Mutations in a minibinder against a scallop scavenger receptor-like protein

The target is a scavenger receptor class F member 2-like protein from the scallop family, Pectinidae, possibly a single domain of it. The site is mostly loops, mixing charged, polar and aromatic side chains.

Target sequence: NLSLNKSTAQSSNYSVNETSPFVHTSGNAVDGKTSQQLDQKSCVHQAEGQTQVWWRVDLQNKVVIENVDIYYREERSWTGWKGRFAGYEVYLSNTTVRHREDRCFIDESQSVDEIQSYVNHRECNGTAQYVTIYNHRESSKRQSWYSDDALLELCEVKVYGCEVGKYGSGNCDQTCSYCRGGLCNPSSGRCLDCQDGYYGSQCMSRCPVKCGSNVCEKDNGD

The starting design is a helical minibinder of 65 residues: MKITDEELIRLADQSADENVGEPKETIKRKFREEGADSGQDVDFVMDVHYDAIQKARKRAAARAQ

All structures and outcomes here are model predictions, plausible but untested by experiment. Each round mutates the binder and compares the variant with the incumbent, the best design so far.

Round 1 makes Glu6→Asp in helix 1, where glutamate grazes target Ser77. The mutation is predicted to be tolerated. The shorter acid hydrogen-bonds to Ser77 without evident benefit, and the starting design remains the incumbent.

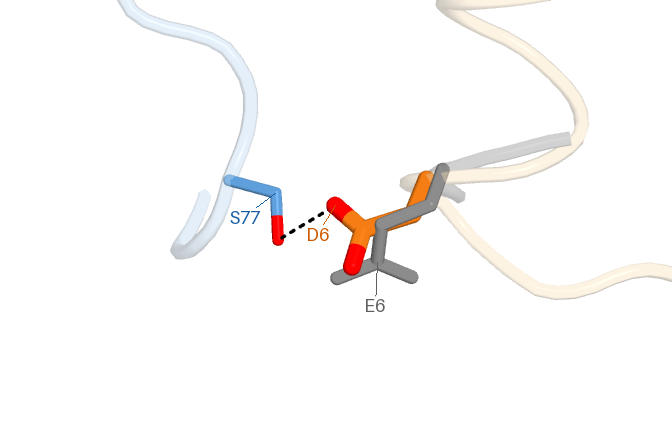
Glu6→Asp beside target Ser77, with the old side chain gray, the new one orange and target residues blue. Only one of the repeated predictions is pictured each time, with dashes for its possible hydrogen bonds; the text goes by what most predictions agree on, which may be fewer bonds.

Round 2 tries Val48→Met in helix 3, where valine rests against target Trp78. The calculation disfavors it. No reliable pose emerges; a long, flexible chain may fit the indole less well than compact valine.

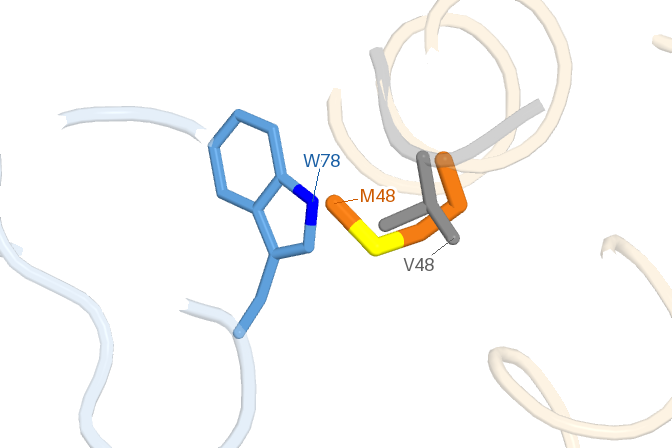
Val48→Met beside target Trp78.

In round 3, Asp47→Gly removes a helix 3 side chain that hydrogen-bonds to target His45, forms salt bridges with Arg73 and Arg84, touches Trp78 and lies near the like-charged Glu153. This is predicted to be severely damaging, and the pose becomes uncertain. Glycine offers this polar pocket no side chain and may also loosen the helix.

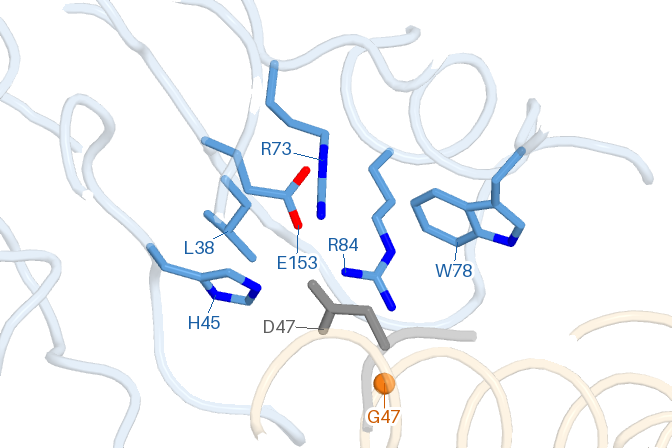
Asp47→Gly overlaid on the earlier pose, with target His45, Arg73, Trp78, Arg84 and Glu153.

Round 4 pairs Glu6→Lys, near target Ser77, with Val48→Ala, against target Trp78. The pair is strongly disfavored and has no dependable pose. Alanine would cover less of the indole, but the charge reversal could also be responsible.

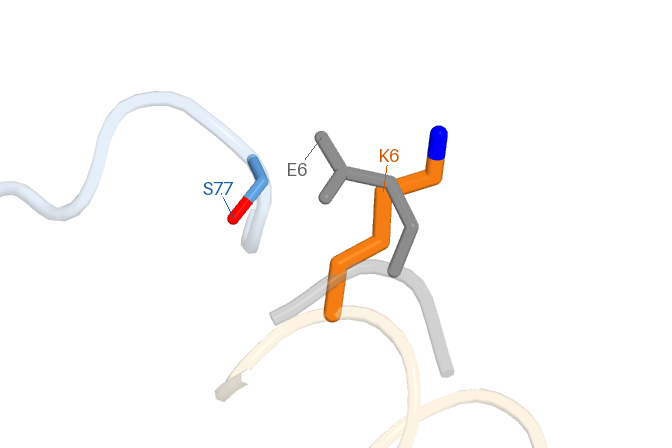
Glu6→Lys overlaid on the earlier pose, with target Ser77.

Round 5 returns to the pocket of target His45, Arg73 and Arg84 with Asp47→Ser. The calculation is indifferent, so aspartate stays. Serine hydrogen-bonds to Arg73 and touches Trp78, while binder Lys24 loses its salt bridge to target Glu48. A small polar group apparently suffices here without a charge.

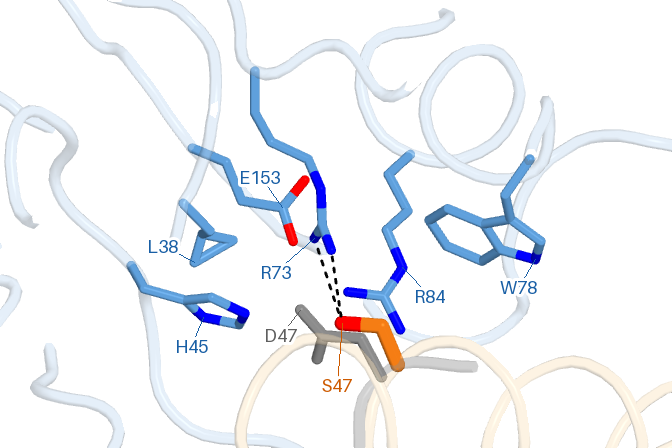
Asp47→Ser among target His45, Arg73, Trp78, Arg84 and Glu153.

Round 6 combines Asp51→Tyr and Lys58→Leu in helix 3. The aspartate lies against target Trp78 and pairs with Arg84; the lysine engages target Asp148 and the Ser144 backbone. The predicted damage is large, with no trustworthy pose. Both mutations remove charge pairing, and either could explain the result.

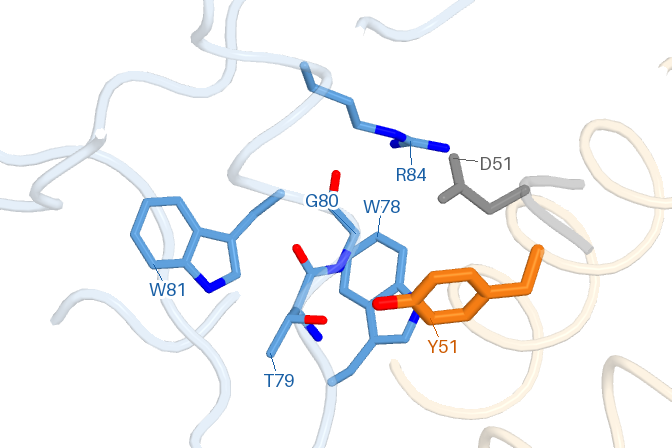
Asp51→Tyr overlaid on the earlier pose, with target Trp78, Gly80 and Arg84.

Round 7 makes Arg32→Lys in helix 2 and Phe44→Ser in helix 3. Arginine contacts target Asn17 and hydrogen-bonds to the Val16 backbone, while phenylalanine lies against target Glu75 and Trp78. The calculation strongly disfavors the variant and cannot place it reliably. Loss of aromatic packing is a plausible cause, though it is not isolated.

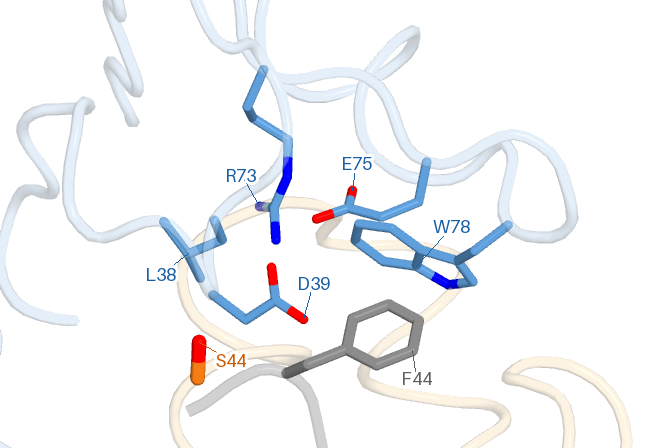
Phe44→Ser overlaid on the earlier pose, with target Arg73, Glu75 and Trp78.

Round 8 joins Glu6→Gln, beside target Ser77, to Phe44→Trp, against target Glu75 and Trp78. Together they are predicted to be highly damaging. The pose is doubtful; the larger ring may crowd its neighbors, but glutamine could contribute.

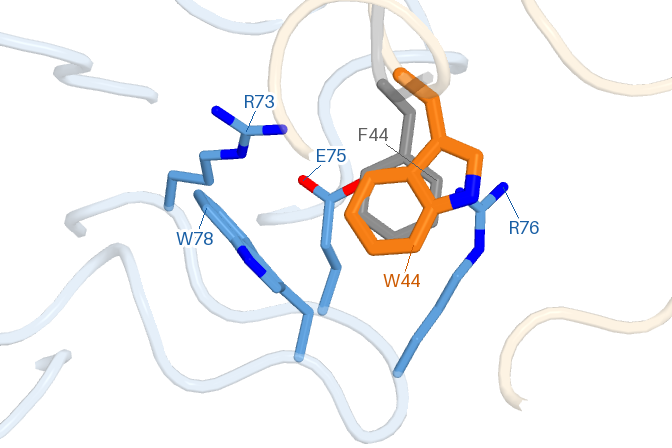
Phe44→Trp near target Arg73, Glu75, Arg76 and Trp78.

Round 9 introduces Lys28→Pro in helix 2 and Met46→Thr in helix 3. Lysine pairs with target Glu48 and hydrogen-bonds to the Ser15 backbone, and methionine brushes target Tyr14 and Val16. The variant is heavily disfavored, without a settled pose. Proline cannot keep the salt bridge and probably distorts the helix; threonine's share is unknown.

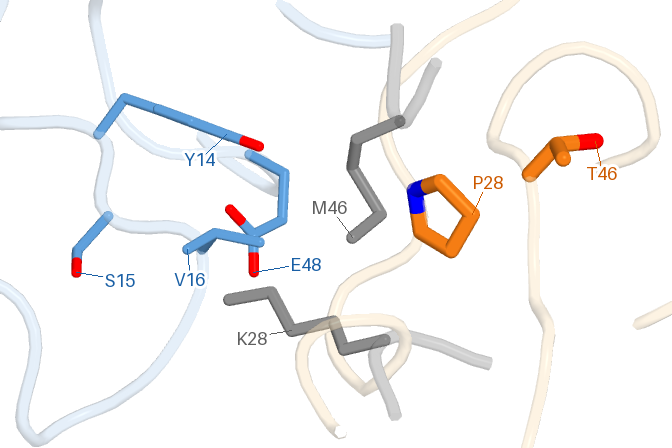
Lys28→Pro and Met46→Thr overlaid on the earlier pose, with target Tyr14, Ser15, Val16 and Glu48.

Round 10 tests Lys24→Met in helix 2, where lysine lies along target Glu48 and forms a salt bridge with it. The calculation favors the mutation, and the variant becomes the incumbent. Methionine keeps the packing, binder Lys28 gains contact with target Val16, and binder Gln54 leaves target Asp148. Because Lys28 also pairs with Glu48, the charge at position 24 may be redundant.

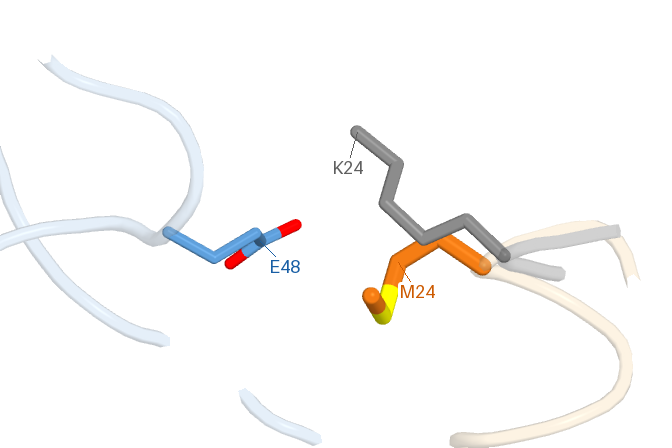
Lys24→Met beside target Glu48.

In round 11, Asp43→Asn alters a helix 3 residue that touches target Tyr14 and hydrogen-bonds to target His24. It is predicted to be damaging. Asparagine keeps that hydrogen bond and contacts target Leu38, but binder Asp41 loses its salt bridge to target Lys41, among other shifts. Removing the charge may unsettle this patch.

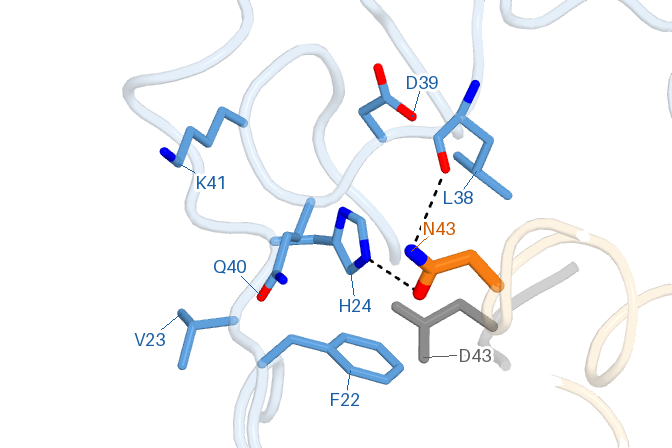
Asp43→Asn near target His24, Leu38, Asp39 and Lys41.

Round 12 couples Arg32→Val, against target Val16 and Asn17, with Lys58→Glu, at target Ser144 and Asp148. The calculation strongly disfavors the combination and finds no credible pose. Glutamate would face a like charge in Asp148, although valine's shorter reach may matter too.

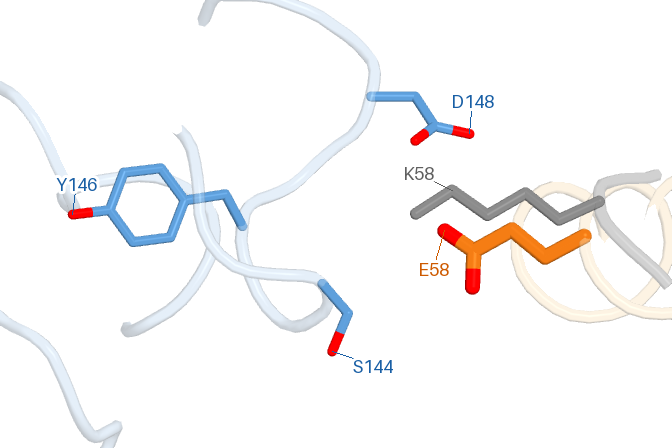
Lys58→Glu overlaid on the earlier pose, with target Ser144, Tyr146 and Asp148.

Round 13 makes Met46→Val and Val48→Phe, whose original side chains rest on target Val16 and Trp78, respectively. The pair is disfavored. Both contacts persist, but binder Phe44 loses Trp78 and binder Asp47 no longer packs against target Arg84. The added bulk at position 48 may displace its neighbors, though neither mutation is tested alone.

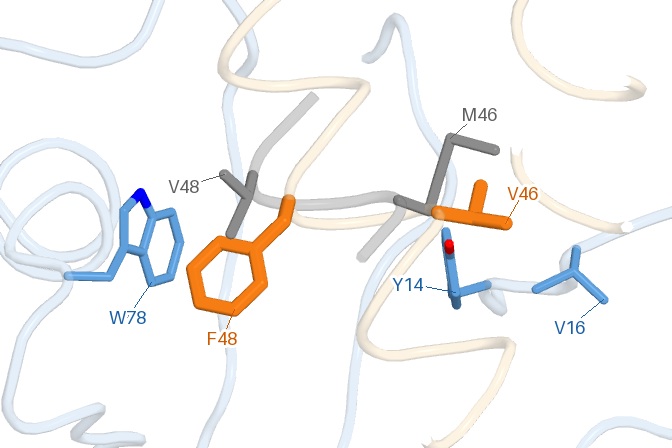
Met46→Val and Val48→Phe with target Tyr14, Val16 and Trp78.

Round 14 applies Phe44→Tyr to the ring lying against target Glu75 and Trp78. This is predicted to be advantageous and is carried forward. Tyrosine keeps both contacts, binder Asp5 gains a salt bridge to target Arg76, and binder Asp47 settles against target Arg73. The hydroxyl may suit these polar surroundings, although it shows no hydrogen bond of its own.

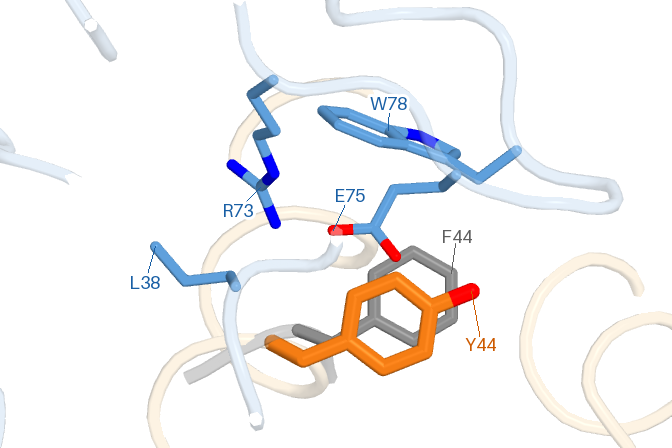
Phe44→Tyr among target Leu38, Arg73, Glu75 and Trp78.

Round 15 combines Gly35→Met, at a helix 2 position with no persistent target contact, and Asp47→Ser, in the pocket of target His45, Arg73 and Arg84. The pair is favored, and both mutations enter the incumbent. Serine hydrogen-bonds to those residues and, through a backbone interaction, to target Tyr14. Binder Asp51 gains a hydrogen bond to target Trp78, while helix 2 gives up some contacts. Met35 makes no lasting contact but may stabilize its helix. Since serine was neutral in round 5, the gain could depend on Met35 or on the mutations adopted in between.

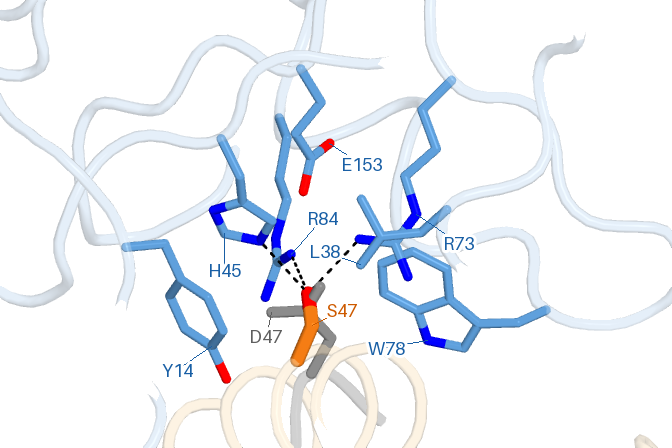
Asp47→Ser with target Tyr14, His45, Arg73, Trp78, Arg84 and Glu153.

Round 16 makes Asp43→Glu and Met46→Gln. Both original residues touch target Val16, and the aspartate also engages target Tyr14 and His24. The change is predicted to be damaging. Glutamate retains these contacts and glutamine adds hydrogen bonds to target Tyr14, Val16 and Glu48. However, binder Glu6 and Ile9 lose target Ser77, and binder Glu25 approaches the like-charged Glu48. The new bonds may come at the cost of the wider fit.

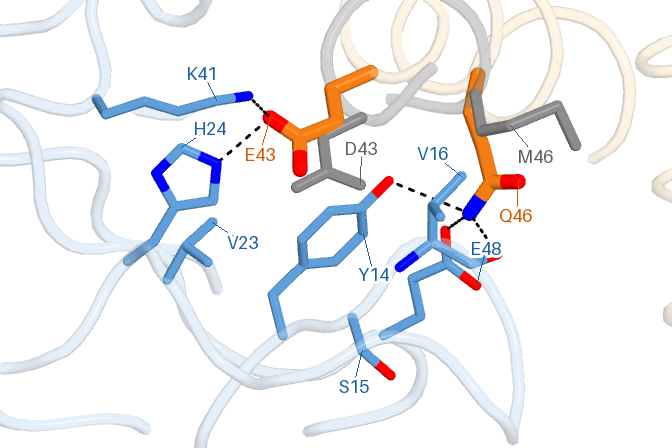
Asp43→Glu and Met46→Gln with target Tyr14, Val16, His24 and Glu48.

Round 17 pairs Ile9→Leu, in helix 1 against target Ser77 and Trp78, with His49→Met, at a helix 3 position lacking a regular target contact. The pair is predicted to be tolerated but is not adopted. Leucine reproduces the packing, as expected of a similar hydrophobe, and methionine makes no stable contact.

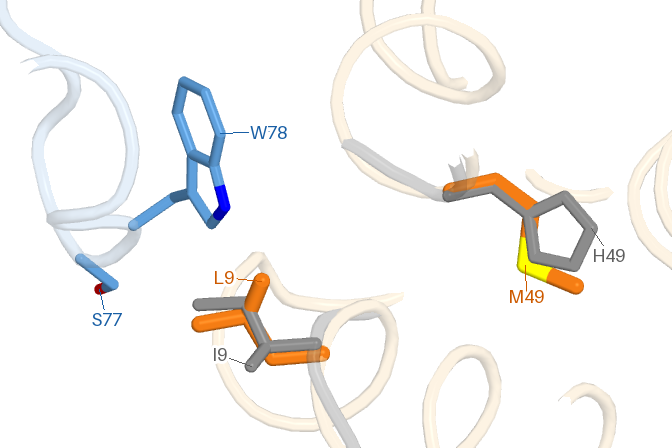
Ile9→Leu and His49→Met with target Ser77 and Trp78.

Round 18 tries Lys58→Arg, where lysine pairs with target Asp148 and hydrogen-bonds to the Ser144 backbone. The calculation shows no preference, and lysine stays. Arginine keeps both interactions but approaches target Arg142, whose like charge may offset any benefit.

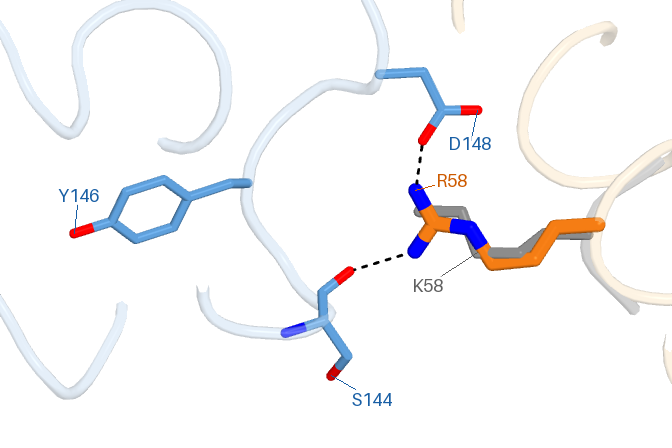
Lys58→Arg with target Ser144, Tyr146 and Asp148.

The best design overall carries Lys24→Met, Gly35→Met, Phe44→Tyr and Asp47→Ser. The calculation strongly favors it over the start and models its interface with confidence.

Final sequence: MKITDEELIRLADQSADENVGEPMETIKRKFREEMADSGQDVDYVMSVHYDAIQKARKRAAARAQ

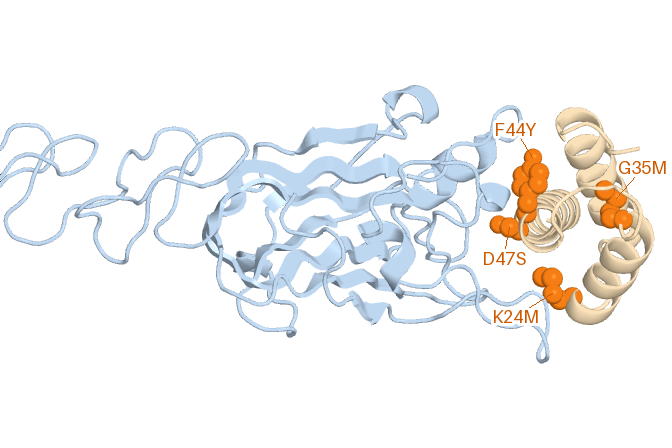
The final complex, with the target pale blue, the binder pale orange and side chains that differ from the start as orange spheres.

The predictions favor an interface carried by binder helix 3. At its center, they prefer a small hydrogen-bonding residue at position 47 facing target His45, Arg73 and Arg84, and tyrosine at 44 against target Glu75. Target Trp78 is best served by compact valine at 48 and isoleucine or leucine at 9, with Asp51 alongside. Around this center, the preferred design keeps Asp43 at target His24, Met46 on target Val16 and Tyr50 at target Asp149. It also matches charges, with Lys28 at target Glu48, Asp41 at target Lys41, and lysine or arginine at 58 facing target Asp148. Position 24 does better with methionine than with lysine.

The predictions argue against glycine at 47, asparagine at 43 and methionine at 48. Less certainly, because these were tried only in pairs, they also discourage proline in helix 2, serine or tryptophan at 44, alanine or phenylalanine at 48, and loss of the positive charge at 58.